A tryptophan on a helix is the landmark of this site on RsfS, a ribosomal silencing factor from Bacillota. Leucines lie beside it, and the surface continues across loops to strands bearing a second tryptophan.

Target sequence: MIFIIPEEFAQKIKEWIDNKNGFDIEVINVTEMTSIANYFVIASGSSERQVKAIADNIEYEAKELEIFPKGIEGQREGRWILLDYYDVIIHIFHAEERGFYSLEKLWKDSEVSR

Starting antibody Fv: VH: QVQLQESGPGLVKPSETLSLTCTVSGFSLGRYLWHWVRQAPGKGLEWLGVINNKGSTLYNTPFTSRLTISVDTSKNQFSLKLSSVTAADTAVYYCARGGLFGLDHWGQGTLVTVSS VL: EIVLTQSPDFQSVTPKEKVTITCRASQSLSDYLHWYQQKPDQSPKLLIKHASELQSGIPSRFSGSGSGTDFTLTINSLEAEDAATYYCQQTASDNLTFGQGTKLEIK

Here is the predicted structure of the unmutated complex.
């Protein structure tokens, strides 16, 4: 079993997304907002195909580390894919569907002020 | 304990600017997002907008031309200005704290009546 | 804009019974749907966040379920003090919206 803490896993996911040309990548510590997870990783792709490719690559790379998801939703449409890795929740959006982006950015900016 | 309290005039004339302030106690503004929500008498809840401690905002689309939300971190306050009001703007106005997972603390609300 | 449609608009209920209220979204929210209770002349109170997480201090008779476009709030043994209006609300977009509300009254 490969040991990795949630923060390190979230940073690896960010790197994997970047390697597939995902953009507007945000890693958000949500520990104070919810008990469901410690981190959200949120990113965009420019097409349904790229969104699917990003998500598939995350699953592939995680599997190479023997890390498996609780579940994956939205793969068929490629507009908003959720990958649930227990302590890390990943959202991959088609850019046109990323209405969540500005709210998450306001939250992220307020954390930095500390 | 976190407390939010709305203050401002309860009566505003048509075409003028509605102005409210939310005073936050027991918590610093820098950890959360700060919202304004209103409720017309007998009606449902309507989200107006949100601000962070840096002054960045999002507004509900119909209000983008009339609404300004601002923050004063030195006073631990955030404020609402709604210009060119009409009778349709008569409502109870709430300030609230929250983030991606809902609005977990609310002020008691203040009724603002728009009338000549 | 994401439209949230609640059902029913109104329900007269008997204490101790199980009550369900639904919220349907015009597009997927994933799990970014929250539930509030509002009693007459009071501020709304957060009950359920992120579809199913019970807010601290809320009685365990309240529960939430669903994902995507279809969500349910359940009260598993209604108490008299649960007579209120219930709202769903989404944070899945930059333009937060509430459902129209569901009013519960005690028979």
């Amino acid at each position: 079993m490969i040991f990795i803490i949630p923060e390190e896993f979230a940073q690896k996911i960010k790197e994997w997304i970047d390697n597939k040309n995902g953009f507007d990548i945000e890693v958000i510590n949500v520990t104070e907002m919810t008990s469901i997870a410690n981190y959200f990783v949120i990113a965009s792709g420019s097409s349904e195909r790229q969104v699917k490719a990003i998500a598939d690559n995350i699953e592939y790379e995680a599997k190479e580390l023997e890390i498996f998801p609780k579940g994956i939703e939205g793969q068929r449409e490629g507009r908003w894919i959720l990958l649930d890795y227990y302590d890390v929740i990943i959202h991959i959006f088609h850019a046109e569907e990323r209405g969540f982006y500005s709210l998450e950015k306001l939250w992220k900016d307020s954390e930095v002020s500390r | 304990q976190v407390q939010l309290q709305e203050s401002g005039p309860g009566l505003v004339k048509p075409s003028e600017t509605l102005s409210l302030t939310c005073t936050v106690s027991g918590f610093s503004l820098g950890r959360y997002l700060w919202h304004w929500v209103r409720q017309a008498p007998g009606k449902g809840l309507e989200w107006l907008g949100v601000i962070n401690n840096k002054g960045s905002t999002l507004y509900n689309t119909p209000f983008t031309s009339r609404l300004t939300i601002s923050v004063d971190t030195s006073k631990n306050q955030f404020s609402l200005k709604l210009s060119s009001v009409t009778a349709a703007d008569t409502a109870v106005y709430y300030c609230a704290r929250g983030g991606l997972f809902g609005l977990d603390h609310w002020g008691q609300g203040t009724l603002v009546t728009v009338s000549s | 804009e994401i439209v949230l449609t609640q059902s029913p608009d109104f329900q007269s209920v008997t204490p101790k019974e199980k009550v369900t209220i639904t919220c349907r979204a015009s597009q997927s929210l994933s799990d970014y749907l929250h539930w509030y209770q509002q009693k007459p002349d009071q501020s709304p109170k957060l009950l359920i966040k992120h579809a199913s997480e019970l807010q601290s201090g809320i009685p365990s008779r309240f529960s939430g379920s669903g994902s995507g476009t279809d969500f349910t709030l359940t009260i598993n043994s209604l108490e008299a003090e649960d007579a209120a209006t219930y709202y769903c609300q989404q944070t899945a977009s930059d333009n937060l919206t509430f459902g129209q509300g569901t009013k519960l009254e005690i028979k």

All structures and binding effects here are computed, and however believable, none has been measured. Numbering is sequential along each chain. Antibody residues are marked heavy or light, and unmarked residues belong to the target. Each trial is compared with the baseline, the best design so far.

Trial 1. What happens with heavy L33M and F101I plus light Y32M and D94N?

Prediction: These swaps are predicted to weaken binding and are dropped. In the baseline, heavy L33 (CDR-H1) meets L103, L106 and W107, and heavy F101 (CDR-H3) lies against V30, M33, T34 and F40. Light Y32 (CDR-L1) sits among aromatic residues, while light D94 (CDR-L3) hydrogen-bonds to G99 and S102. The variant cannot be placed reliably, so its contacts offer no explanation.

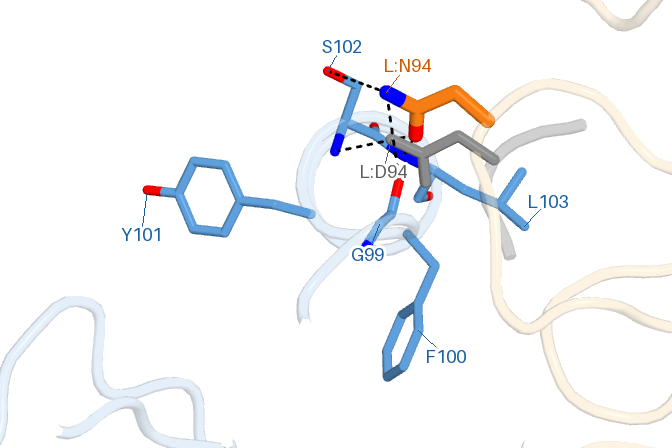
Light D94N is shown with the old side chain gray, the new one orange and target residues G99 to L103 blue. Here and below, any dashes link polar atoms that lie close in one sampled model; the text counts only contacts that most of the models share.

Trial 2. How do light S30M and Y32L, both in CDR-L1, fare?

Prediction: The pair is predicted to strengthen binding and enters the baseline. Light M30 keeps the serine's contact with W80 and also reaches L82. Light L32 retains W80 and F100 but gives up the tyrosine's contacts with F40 and H91, including the hydrogen bond to H91. Elsewhere, light H50 gains a hydrogen bond to T34. Methionine's longer nonpolar chain may suit the strand surface, though neither swap is tested alone.

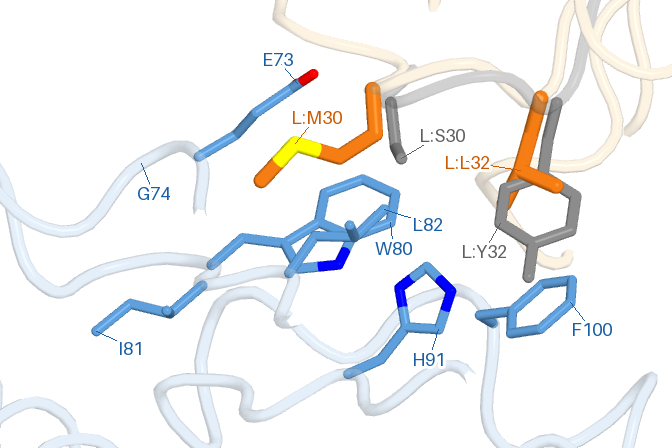
Light S30M and Y32L appear with target W80, L82, H91 and F100.

Trial 3. What comes of heavy L33V and V50W with light E53D and D94K?

Prediction: A large predicted loss leaves the baseline unchanged. No dependable pose emerges, so only the old contacts offer clues. Shortening light E53 (CDR-L2) could disrupt its hydrogen bonds to T34 and S35, and light D94K reverses the charge beside S102. The heavy swaps reshape the surface facing L103 and L106.

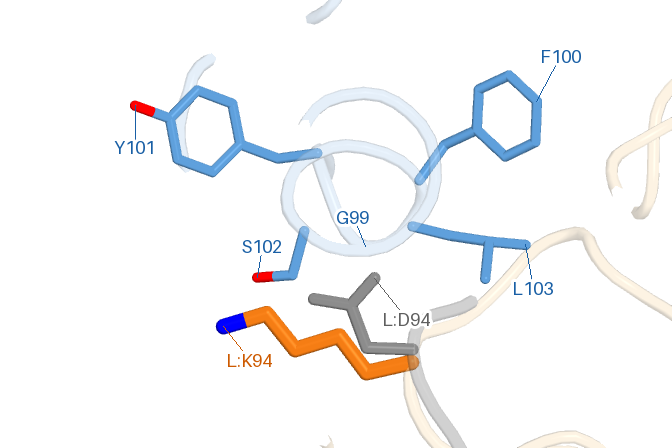
Light D94K, laid onto the earlier design's pose, is shown beside target G99 to L103.

Trial 4. What about heavy G30R, K54N, L58I and G99F?

Prediction: The result is a predicted gain, and all four swaps carry forward. In CDR-H3, heavy G99 only grazes M33 and W107, whereas phenylalanine nestles against I28, M33, L103, E104 and W107. Neighboring heavy L100 cedes I28 and M33. In CDR-H2, heavy N54 keeps a hydrogen bond to the D109 backbone and adds packing there, while heavy I58 keeps the leucine's partners. Heavy R30 stays peripheral. A ring filling a largely hydrophobic space is the likeliest explanation, but the credit belongs to the set.

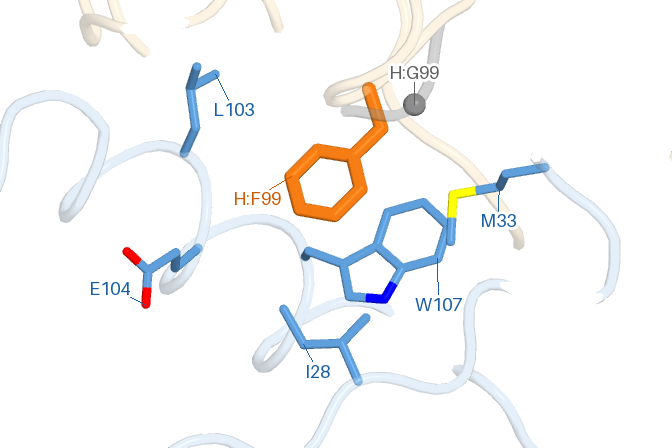
Heavy G99F is drawn among target I28, M33, L103, E104 and W107.

Trial 5. How does binding respond to heavy L100I and light D31P?

Prediction: Binding is predicted to weaken, so neither is kept. Heavy L100 in CDR-H3 touches F40 and F100, but isoleucine, which branches closer to the backbone, holds only F40. Light position 31 skims L82 either way, although adjacent light M30 shifts from L82 to F93 and F100. Either the altered branching or a proline-stiffened CDR-L1 could be responsible.

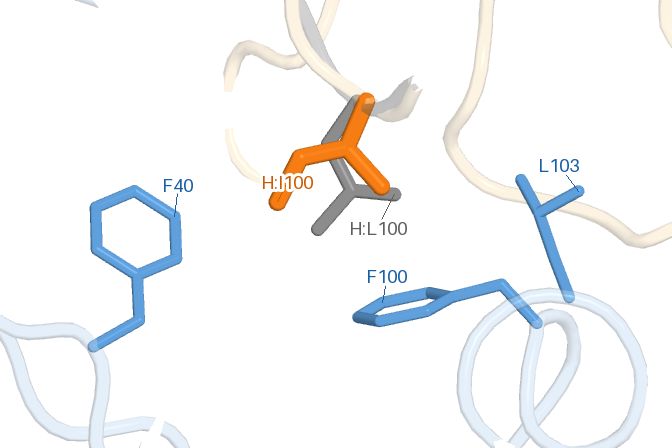
Heavy L100I appears with target F40, F100 and L103.

Trial 6. What do heavy G98E and F99N do in CDR-H3?

Prediction: They bring a large predicted loss and are discarded. Heavy N99 trades the ring's broad packing for a hydrogen bond to the M33 backbone. Heavy E98 merely brushes W107, where glycine has no steady contact, and heavy Y32 loses its hold on that tryptophan. Polar groups probably gain too little here to repay the cost of shedding water.

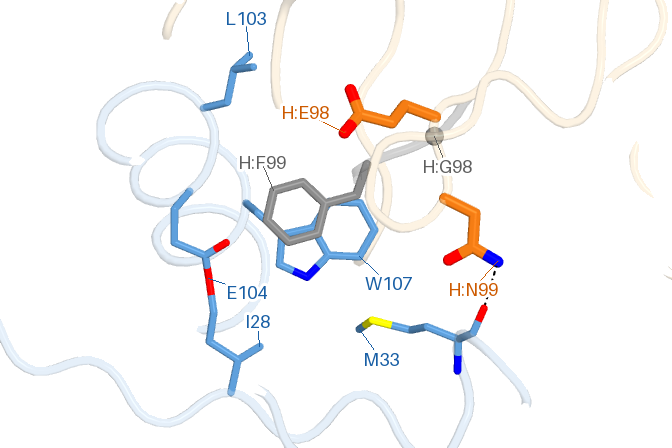
Heavy G98E and F99N are shown with target I28, M33, L103, E104 and W107.

Trial 7. What is the effect of heavy N52K alone?

Prediction: This swap is predicted to weaken binding sharply, and the baseline stands. Heavy N52 in CDR-H2 rests on L106 and hydrogen-bonds to its backbone and to D109. With lysine, the complex has no trustworthy pose. A positive charge near D109 looks attractive, but the short amide's geometry seems to matter more.

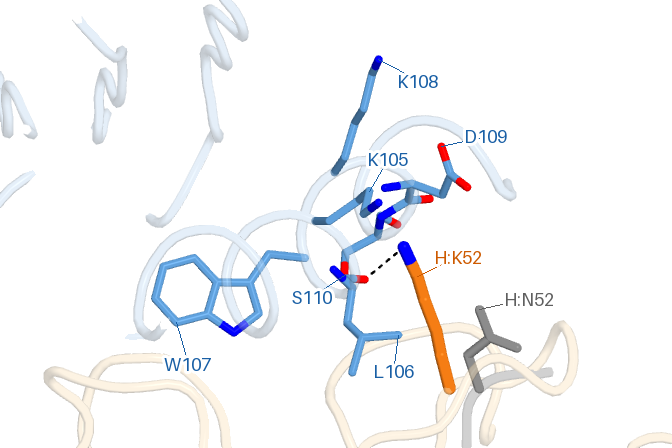
Heavy N52K is drawn beside target K105 to S110.

Trial 8. Where do light D31S and D94Y lead?

Prediction: The predicted loss is large, and both are dropped. Light D31 hardly reaches L82, whereas light D94 hydrogen-bonds to S102 and the backbones of G99, S102 and L103. Disturbing that network with a bulky ring is the more plausible cause, though the variant's placement is too uncertain to confirm it.

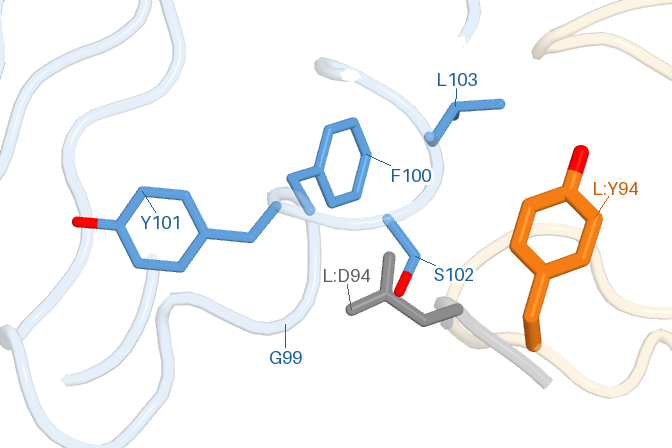
Light D94Y appears alongside target G99 to L103.

Trial 9. What follows from heavy N53Y and F101Y?

Prediction: Much weaker binding is predicted, so the baseline holds. Heavy Y101 loses the phenylalanine's contacts with V30, M33, T34 and F40 and only grazes I89. In CDR-H2, heavy Y53 loosens the contact with S110. The salt bridge from heavy R31 to E32 also disappears. The added hydroxyl may not fit its mostly nonpolar surroundings, but either swap could drive this rearrangement.

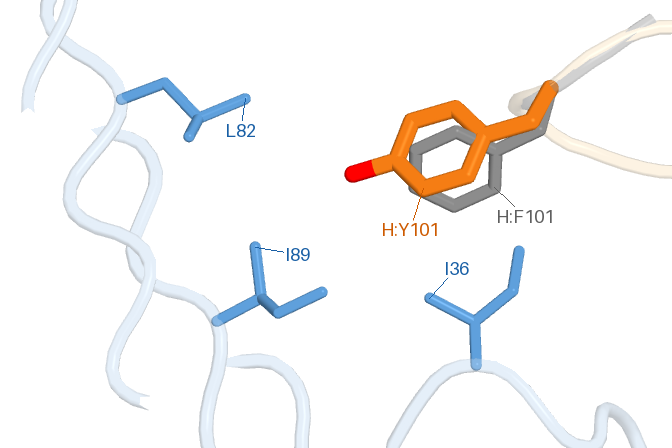
Heavy F101Y is shown with target I36, L82 and I89, the old binder laid onto the new pose.

Trial 10. How do light A92E and D94Y play out in CDR-L3?

Prediction: They are set aside after a large predicted loss. Light Y94 keeps packing and a backbone hydrogen bond with S102, but the rest of the aspartate's network vanishes. Light E92, like the alanine, makes only glancing contacts, so it apparently offers little compensation.

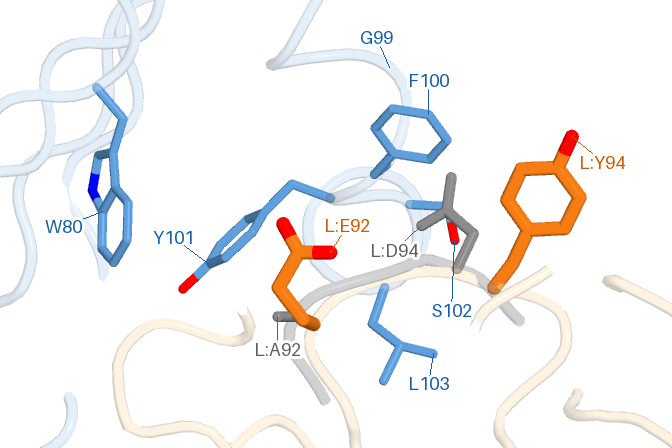
Light A92E and D94Y are drawn with target W80 and G99 to L103.

Trial 11. What does light L32F do by itself?

Prediction: It is predicted to strengthen binding and joins the baseline. Leucine contacts W80 and F100, and phenylalanine adds F40 and H91, recovering the starting tyrosine's packing partners without its hydrogen bond. This isolated swap suggests that a flat ring fills the aromatic cluster better than a smaller, branched side chain.

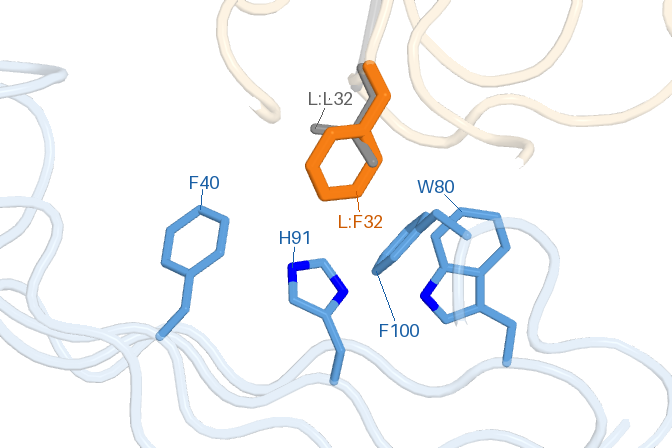
Light L32F appears among target F40, W80, H91 and F100.

Trial 12. What if heavy R31Y, S56A and I58F accompany light T91N?

Prediction: Together they are predicted to weaken binding greatly, and none is retained. Heavy R31Y removes the CDR-H1 charge paired with E32, and heavy S56A removes a hydroxyl beside its hydrogen-bond partner D109. Heavy I58F adds bulk against the helix, while light T91 in CDR-L3 scarcely meets F100. Without a credible new pose, the cause remains open.

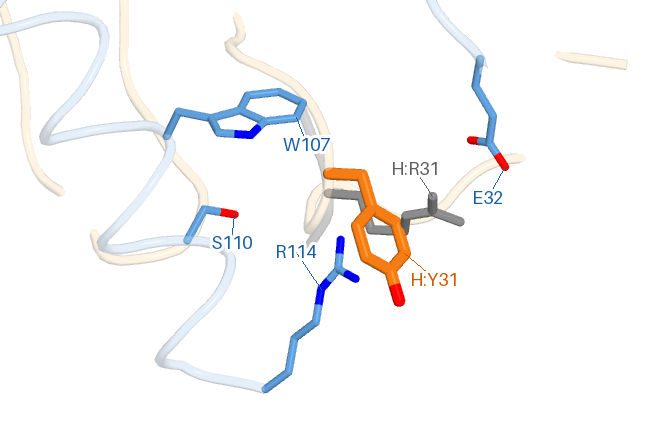
Heavy R31Y, laid onto the earlier design's pose, is shown with target E32, W107, S110 and R114.

Trial 13. How about heavy I58L, F99N and F101V with light M30I?

Prediction: A large predicted loss rules out this set. Heavy N99 keeps only M33 and W107, and heavy V101 only M33. Heavy L58 has unchanged partners, light I30 exchanges L82 for F93, and light F32 loses W80 and H91. Heavy L100 picks up I28, M33 and L103, but seemingly cannot replace the missing rings.

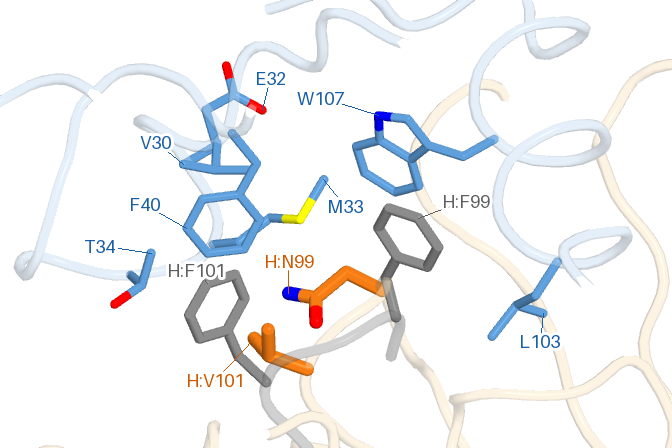
Heavy F99N and F101V are drawn with target V30, M33, T34, F40, L103 and W107.

Trial 14. What results from heavy N53D?

Prediction: Predicted binding is essentially unchanged, and the baseline keeps asparagine. Aspartate preserves the S110 contact and forms a salt bridge with R114, which also hydrogen-bonds to heavy N54. Meanwhile, heavy R31 loses its salt bridge with E32, so the changes may cancel.

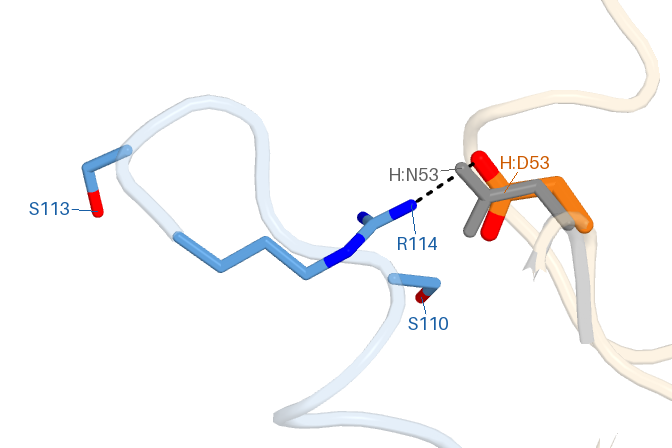
Heavy N53D appears with target S110, S113 and R114.

Trial 15. What happens when heavy I58V joins light F32Y, E53R and A92F?

Prediction: Binding is predicted to weaken substantially, and the swaps are dropped. The modelled pose is too uncertain to show why. Light R53 may disrupt the glutamate's hydrogen bonds to T34 and S35, light F92 may crowd W80 and F100, and heavy V58 offers the helix less surface. Light Y32 is a less obvious suspect, since it fits the aromatic cluster in the starting design.

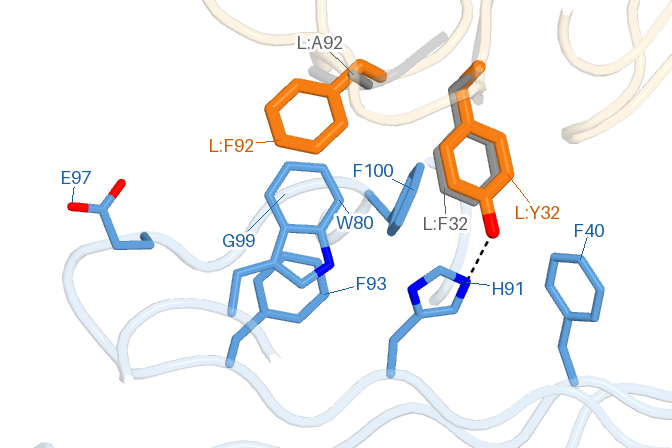
Light F32Y and A92F are shown with target F40, W80, H91, G99 and F100.

The best design comes from trial 11 and is predicted to bind far more strongly than the start. It carries heavy G30R, K54N, L58I and G99F with light S30M and Y32F.

Final sequence: VH: QVQLQESGPGLVKPSETLSLTCTVSGFSLRRYLWHWVRQAPGKGLEWLGVINNNGSTIYNTPFTSRLTISVDTSKNQFSLKLSSVTAADTAVYYCARGFLFGLDHWGQGTLVTVSS VL: EIVLTQSPDFQSVTPKEKVTITCRASQSLMDFLHWYQQKPDQSPKLLIKHASELQSGIPSRFSGSGSGTDFTLTINSLEAEDAATYYCQQTASDNLTFGQGTKLEIK

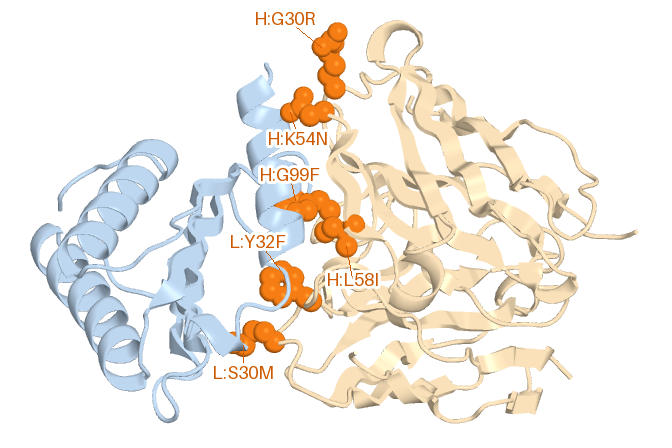
The final complex shows the target in pale blue and the binder in pale orange, with side chains that differ from the start as orange spheres.

Against this target, the predictions favor phenylalanine at heavy 99 between M33 and W107, at heavy 101 against V30 and F40, and at light 32 among F40, W80, H91 and F100. Aliphatic side chains support these rings: heavy L33 and I58 along the helix, heavy L100 on F100, and light M30 on W80 and L82.

Around that core, the predictions favor keeping the polar partners: heavy N52 for L106 and D109, light D94 for G99 to L103, light E53 for T34 and S35, and heavy R31 for E32. Single swaps support light F32 and heavy N52 directly, while the other preferences are inferred from combinations. The models discourage small or polar replacements for the CDR-H3 rings, and long or bulky side chains where heavy N52 and light D94 meet the target's backbone.